User: The target is the anti-sigma factor antagonist from Leptospira.

Target sequence: METKSDPLNQKSNELKFSIENISSSGTLPGPAIIVQIQGDINIFSAKKLKDAFNEAIEKKVYIHLIDLSGVRTMDSSGIATFIGAQNQLSKIAGGGLVLYSLTPQIEKMLELTRLKALFRTASNFSEAIRILSV

Starting minibinder: SSEEEDIEELERRLIELARSAAREYLPGSEGERIFRRILRRIRRAVREARENAEDLEELRDDIIDIIASEFDELFDRIRRYQAENQ

Predicted complex (target, then binder):
């Protein structure tokens, strides 16, 4: 666990994220993780996210709910990392990835790049659950 | 068809995403060199997919697969470069 006293963490919008596991429920086709992200997504922080996605997949958790409410900037490496994760999960029965609670900055970026249509997005957690529940 | 045009636009947008990442994280000539190598692999694989896909849905999926796999290699190369030049 990274300490809060790191001077570089205080001077930059360094990535922090937490992962919550949700047991299989009657509404989801299997177990899920909720990934709550705070900070900027760049090539190094995107690697940390990818490693976490891969660890979940190794544990047979194929439903990934990604909370972007704390993300103000994401560069090309972040977008590409989510495309790769979604592509991998879409090949697995019952698998899927939803991005939710996008900030206006992230929403605008996905629209300007014309890549938003590749993702399933939701305005909040309840909608994200509904999208993946069938 | 408009579906074929959508697939071509998707390919262009994904390739531009890779180009942007290379330019953002690698100095000039190194970024261009790495991107050109990746682009050559993408174009060869997409050409093969266009010859072999049975329908446009399969082609779209193949193109996303091809380019997504190249993202992984590109980002690994960028991270190695930055570690070596820190």
């Amino acid at each position: 666990m990274e300490t809060k006293s790191d001077p570089l963490n205080q001077k930059s919008n360094e990535l922090k994220f937490s992962i919550e596991n949700i047991s299989s429920s009657g509404t989801l086709p299997g177990p899920a993780i909720i990934v709550q992200i705070q900070g900027d997504i760049n090539i190094f922080s995107a690697k940390k996210l990818k490693d976490a996605f891969n660890e979940a997949i190794e544990k047979k958790v194929y439903i990934h709910l990604i909370d972007l409410s704390g993300v103000r900037t994401m560069d090309s490496s972040g977008i590409a990392t989510f495309i790769g994760a979604q592509n991998q999960l879409s090949k697995i029965a019952g698998g899927g990835l939803v991005l939710y609670s996008l900030t206006p900055q992230i929403e605008k970026m996905l629209e300007l790049t014309r890549l938003k249509a590749l993702f399933r997005t939701a305005s909040n957690f309840s909608e994200a659950i509904r999208i993946l529940s069938v | 068809s408009s579906e074929e045009e959508d697939i071509e636009e998707l390919e262009r947008r994904l390739i531009e995403l890779a180009r942007s990442a290379a330019r953002e994280y690698l100095p000039g000539s190194e970024g261009e060199r790495i991107f050109r190598r990746i682009l050559r692999r993408i174009r060869r694989a997409v050409r093969e997919a266009r010859e072999n896909a049975e329908d446009l849905e399969e082609l779209r999926d193949d193109i996303i697969d091809i380019i997504a796999s190249e993202f992984d290699e590109l980002f690994d190369r960028i991270r190695r470069y930055q570690a070596e030049n820190q």

Expert: Every structure and verdict here comes from computation, with designs judged by a predicted interface score and no measured affinity.

User: What happens with glutamine in place of the binder's Arg60, which grazes the target's Leu118?

Expert: This variant is far inferior by the score, so the starting design remains the current lead. Gln60 makes no lasting target contact, and the binder's Glu24 loses its packing on the target's Asp75. These small differences do not explain so large a drop.

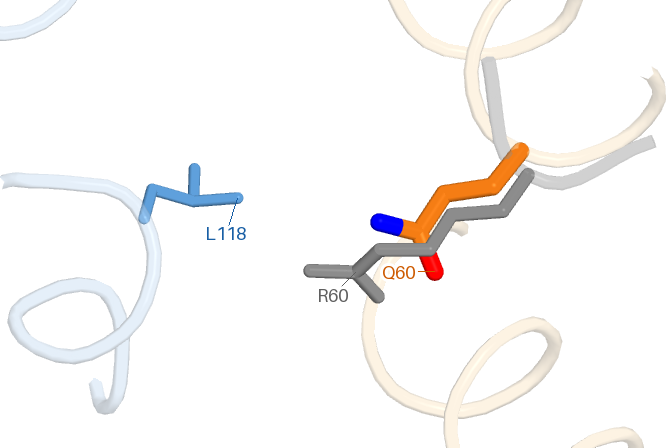
Glutamine in place of Arg60 near Leu118, with the old side chain gray, the new one orange and target residues blue. Each close-up shows one of several predicted models, with close polar atoms joined by dashes; the description keeps to bonds found in a majority of the models.

User: The binder's Phe75 rests on the target's Ile43, Ser77 and Ala80. How does tyrosine do there?

Expert: The score rates it inferior, and Phe75 stays. Tyr75 keeps those contacts and hydrogen-bonds to both the backbone and side chain of the target's Ser76. However, the binder's Leu17 loses the target's Ala80, and its Glu24 loses Asp75. Making room for the hydroxyl may disturb the neighboring helix.

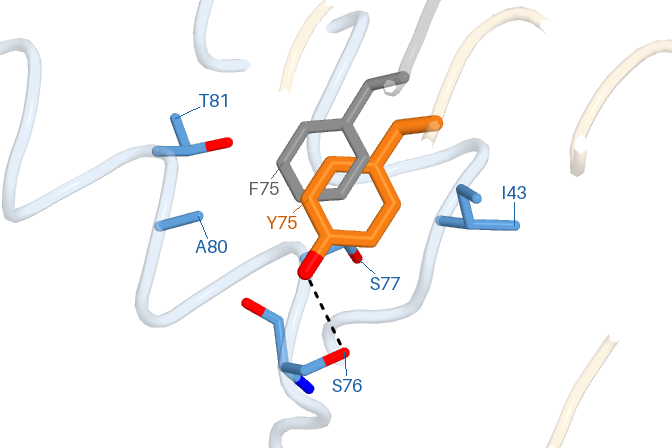
Tyrosine in place of Phe75, with the target's Ile43, Ser76, Ser77 and Ala80.

User: What about glutamate in place of the binder's Leu14, which lightly touches the target's Ile83, Leu115 and Leu118?

Expert: It is far inferior by the score and is dropped. The complex can no longer be modelled with confidence. A charge probably sits badly among these nonpolar side chains, and it may also upset the binder's own core.

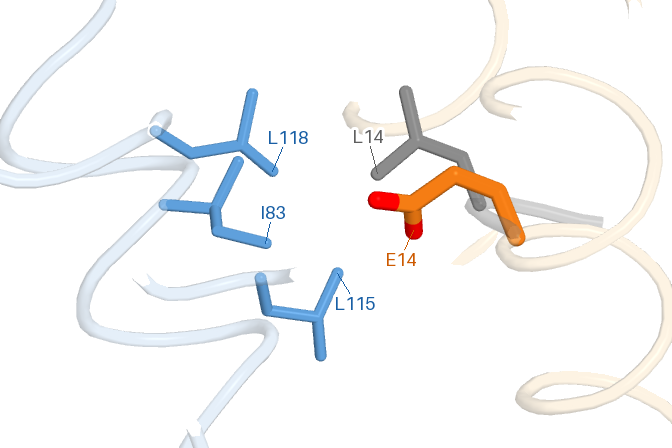
Glutamate in place of Leu14, with the target's Ile83, Leu115 and Leu118.

User: The binder's Leu17 lies against the target's Ser76, Ile79, Ala80 and Leu115. What does alanine do?

Expert: By the score it is greatly inferior, so Leu17 stays. Ala17 only brushes the target's Ser76 and Leu115, and the binder's Glu24 loses the target's Asp75. A methyl group is probably too small to fill this mostly hydrophobic patch.

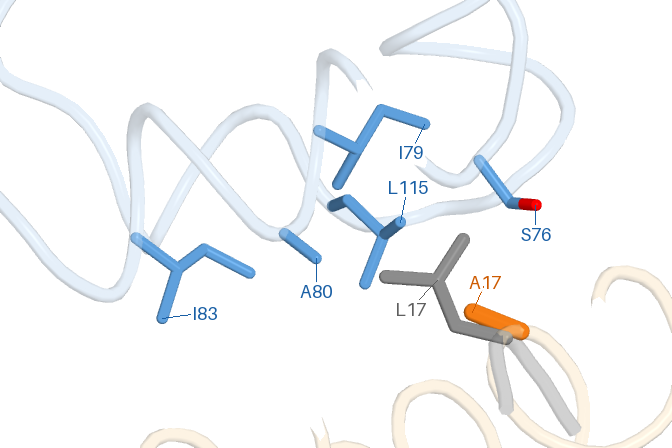
Alanine in place of Leu17, with the target's Ser76, Ile79, Ala80 and Leu115.

User: And leucine in place of the binder's Ser20, which just reaches the target's Ser76?

Expert: This variant is superior by the score and becomes the current lead. Leu20 makes equally faint contact, but the backbone of the binder's Ala21 gains a hydrogen bond to the target's Ser76. The benefit may be indirect, since leucine favors a helix more than serine does.

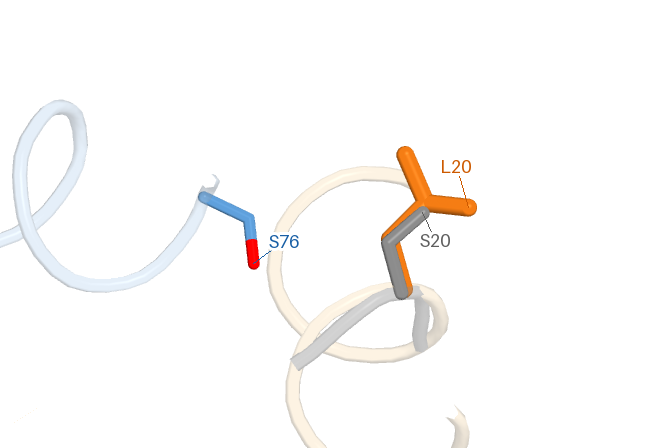
Leucine in place of Ser20, with the target's Ser76.

User: The binder's Arg13 packs against the target's Arg114 and Leu115, bringing two positive charges together. How does asparagine fare?

Expert: The score finds it superior, and Asn13 joins Leu20 in the current lead. It hydrogen-bonds to the backbone of the target's Arg114 and keeps Leu115, which the binder's Leu14 now also packs against. A short, neutral amide plausibly suits this target loop, offering a hydrogen bond without repulsion.

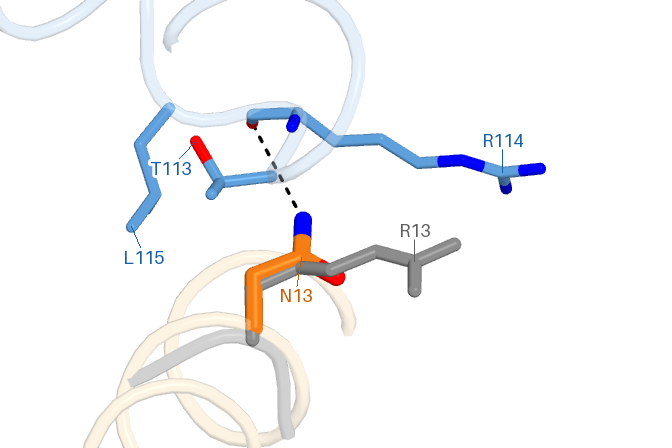
Asparagine in place of Arg13, with the target's Thr113, Arg114 and Leu115.

User: What about arginine in place of the binder's Glu5, which has no stable contact with the target?

Expert: The two are about level by the score, so Glu5 stays. Arg5 makes no lasting contact either, which probably explains why reversing the charge matters so little.

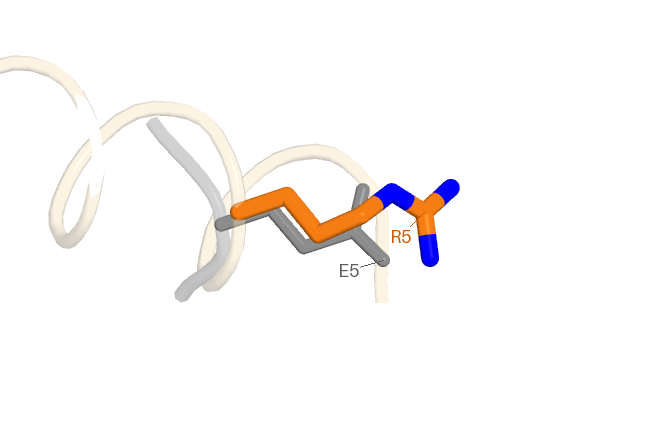
Arginine in place of Glu5, with no target residue near enough to draw.

User: The binder's Ala21 hydrogen-bonds through its backbone to the target's Ser76. What does isoleucine do there?

Expert: It is superior by the score and is carried into the current lead. Ile21 packs against the target's Ser76 and Ser77 instead of making that bond, while the binder's Arg79 loses the target's Phe44. The larger side chain likely fills space beside the two small serines that alanine leaves empty.

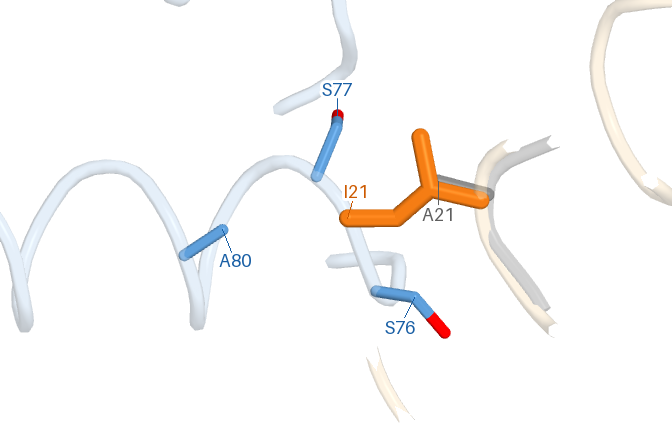
Isoleucine in place of Ala21, with the target's Ser76, Ser77 and Ala80.

User: The binder's Arg79 hydrogen-bonds to the backbone of the target's Ile43 and leans on Lys47. What about tyrosine?

Expert: The score barely separates them, and Arg79 stays. Tyr79 preserves both interactions and adds packing on the target's Ile43. The positive charge therefore seems dispensable.

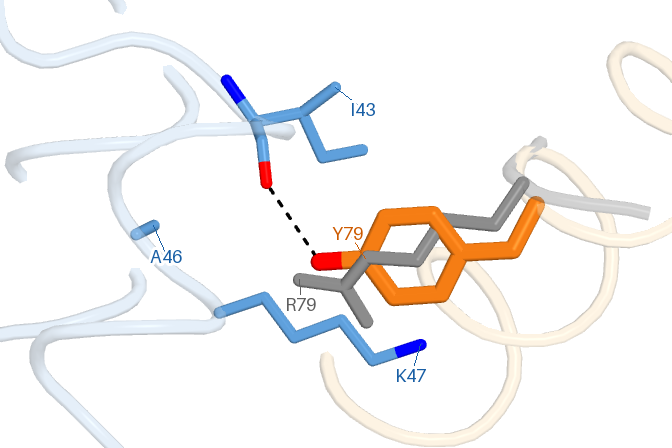
Tyrosine in place of Arg79, with the target's Ile43, Ala46 and Lys47.

User: How about threonine in place of the binder's Phe75, the ring on the target's Ile43, Ser77 and Ala80?

Expert: It is comparable by the score and is not adopted. Thr75 reaches only the target's Ile43, which the binder's Arg79 now packs against too. Neighbors may compensate, so this site appears to accept shrinking more readily than tyrosine's extra length.

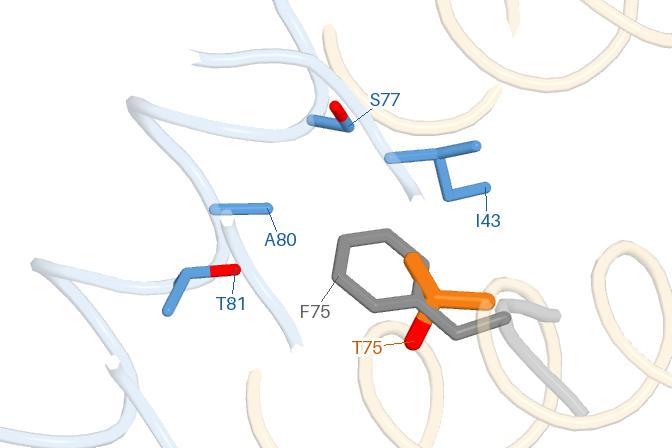
Threonine in place of Phe75, with the target's Ile43, Ser77 and Ala80.

User: The binder's Tyr25 packs against the target's Ile43 and Asp75, hydrogen-bonding to Asp75 and the Ile43 backbone. What does glutamine do?

Expert: By the score little changes, so Tyr25 remains. Gln25 keeps the Ile43 packing and Asp75 bond but loses the other two interactions. The binder's Glu24 gains a hydrogen bond to the backbone of the target's Ser76, perhaps offsetting the loss.

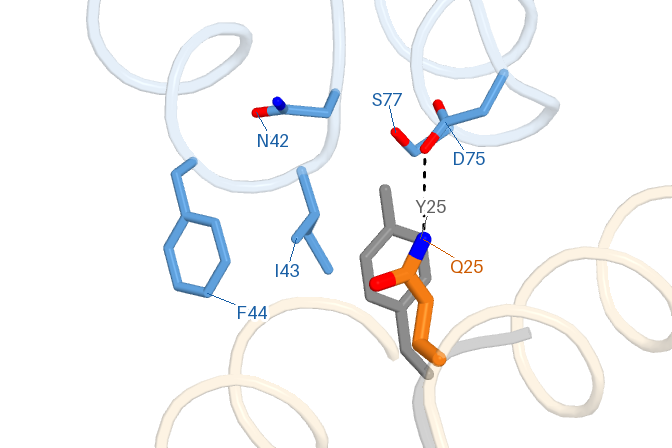
Glutamine in place of Tyr25, with the target's Ile43, Phe44 and Asp75.

User: And isoleucine in place of the binder's Glu24, which sits against the target's similarly negative Asp75?

Expert: This variant roughly ties by the score, and Glu24 stays. Ile24 only skims the target's Asp75 and Ser76. The repulsion may be mild, or its relief may be cancelled by the lost packing.

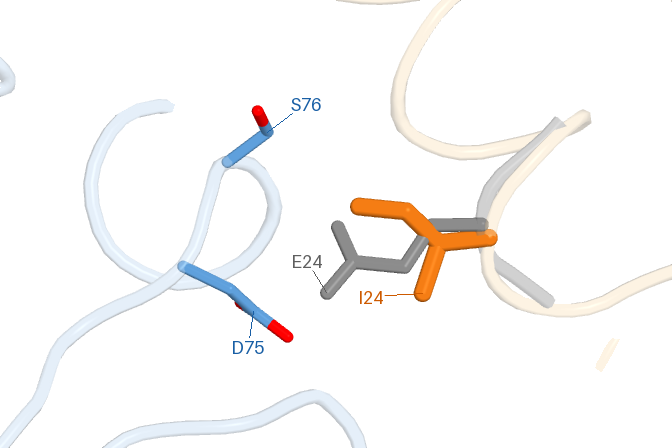
Isoleucine in place of Glu24, with the target's Asp75 and Ser76.

User: What about valine in place of the binder's Arg79, with its contacts to the target's Lys47 and Ile43 backbone?

Expert: The score puts it on a par with the current lead, which is retained. Val79 loses both contacts and meets the target's Leu8, while the binder's Phe75 gains the target's Ala46 and Lys50. The interface seems able to rearrange without arginine's hydrogen bond.

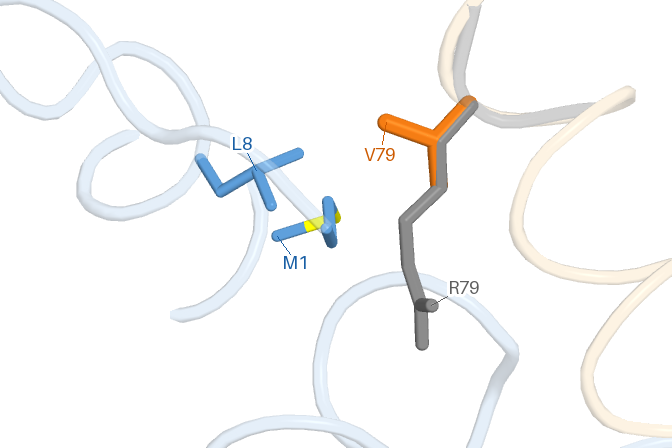
Valine in place of Arg79, with the target's Met1 and Leu8 and the old binder overlaid on the new pose.

User: The binder's Asn13 packs against the target's Arg114 and Leu115 and hydrogen-bonds to the Arg114 backbone. How does lysine do?

Expert: It is far inferior by the score, so Asn13 stays. Lys13 keeps those contacts but puts a positive charge beside the target's Arg114, and the binder's Phe71 loses the target's Ile83. Repulsion likely contributes, as with the original arginine.

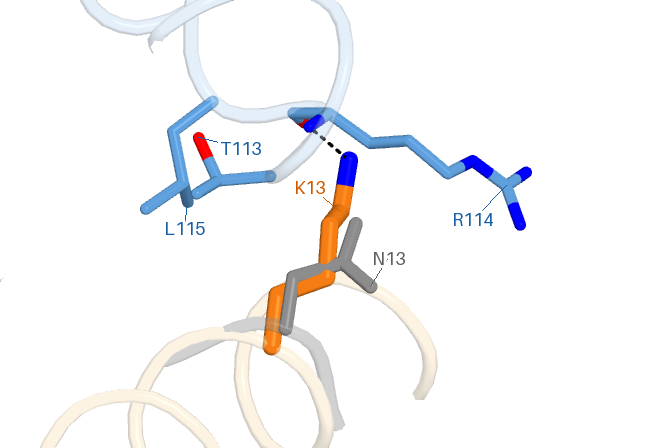
Lysine in place of Asn13, with the target's Thr113, Arg114 and Leu115.

User: And glutamate in place of that same Asn13, against the target's Arg114 and Leu115?

Expert: The score marks it greatly inferior, and it is discarded. No reliable pose emerges, despite a charge opposite to the target's Arg114. Glutamate's side chain cannot donate a hydrogen bond to a backbone carbonyl and is costly to bury beside Leu115. Across these variants, the site appears to prefer something short and uncharged.

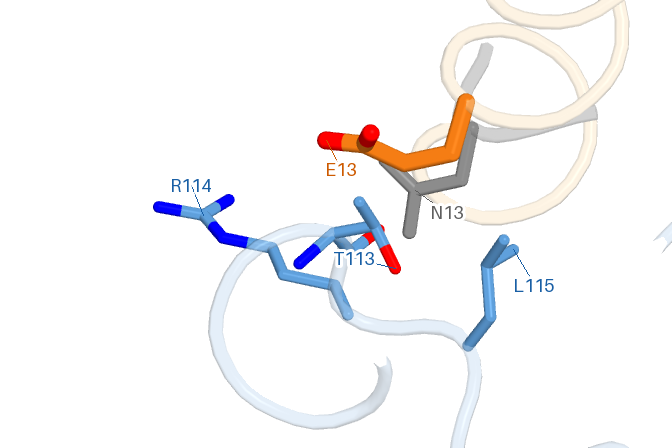
Glutamate in place of Asn13, with the target's Thr113, Arg114 and Leu115.

User: What about leucine in place of the binder's Phe75, over the target's Ile43, Ser77 and Ala80?

Expert: It is about equal by the score, and Phe75 remains. Leu75 keeps the target's Ile43 and Ser77 but loses Ala80. The binder's Ile64 gains the target's Leu118, and its Arg79 gains packing on Ile43 and Phe44. As with threonine, the ring seems replaceable.

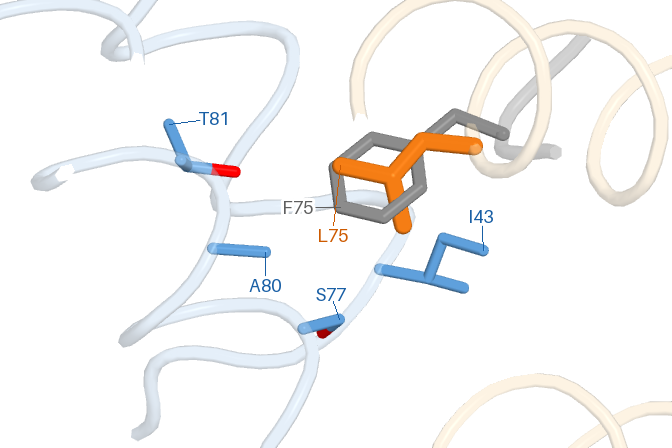
Leucine in place of Phe75, with the target's Ile43, Ser77 and Ala80.

User: The binder's Gln82 rests on the target's Phe44. What does aspartate do?

Expert: The score is essentially unmoved, so Gln82 stays. Asp82 keeps Phe44 and forms a salt bridge with the target's Lys11, while the binder's Tyr25 also reaches Phe44. A salt bridge at the rim may add little because water competes for both charges.

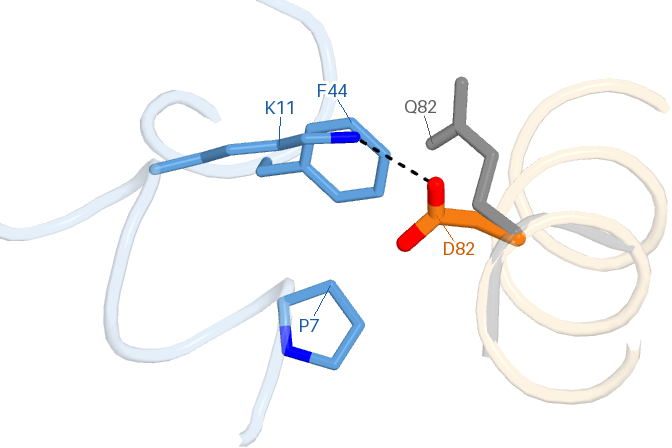
Aspartate in place of Gln82, with the target's Lys11 and Phe44 and the old binder overlaid on the new pose.

User: And asparagine in place of the binder's Glu24, which lies against the target's negative Asp75?

Expert: It is neither superior nor inferior by the score, and Glu24 stays. Asn24 trades the Asp75 contact for a hydrogen bond to the target's Ser76, which the binder's Leu20 now packs against. Together with isoleucine, this suggests the like charges cost little here.

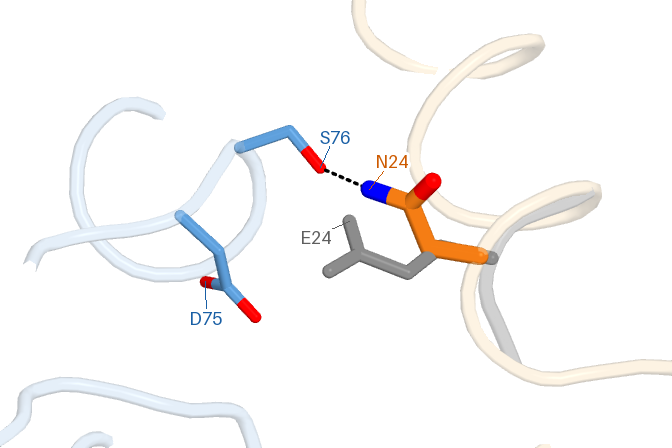
Asparagine in place of Glu24, with the target's Asp75 and Ser76.

User: Which design is best overall?

Expert: The one carrying Asn13, Leu20 and Ile21, all in the first helix. It is far superior to the start by the score, and its interface is predicted with confidence.

Its sequence: SSEEEDIEELERNLIELARLIAREYLPGSEGERIFRRILRRIRRAVREARENAEDLEELRDDIIDIIASEFDELFDRIRRYQAENQ

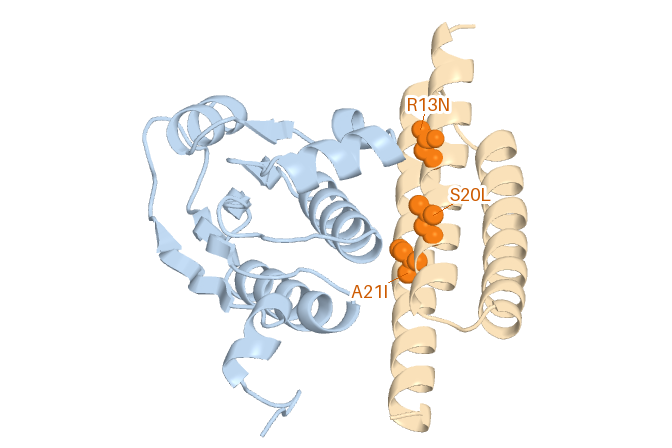
The whole final complex, with the target pale blue, the binder pale orange and the changed side chains as orange spheres.

User: What does this target want from a binder?

Expert: The predictions favor a hydrophobic face on the binder's first helix. Leu17 covers the target's Ser76, Ile79, Ala80 and Leu115, Leu14 meets Leu115, and Ile21 fills in beside Ser76 and Ser77. Leucine is preferred to serine at binder position 20, perhaps indirectly. Position 13 favors a short, neutral side chain that hydrogen-bonds to the backbone of the target's Arg114.

The binder's third helix adds Phe71 on the target's Ala80 and Ile83, and salt bridges from Asp65 and Asp72 to the target's Lys91 and Lys50, though no variant tests these. Binder position 75 accepts phenylalanine, leucine or threonine against the target's Ile43. Positions 5, 24, 25, 79 and 82 tolerate the changes tried, without gain.

In the binder, the predictions argue against a long, charged side chain of either sign at 13, glutamate at 14, alanine at 17, tyrosine at 75 and, for unclear reasons, glutamine at 60.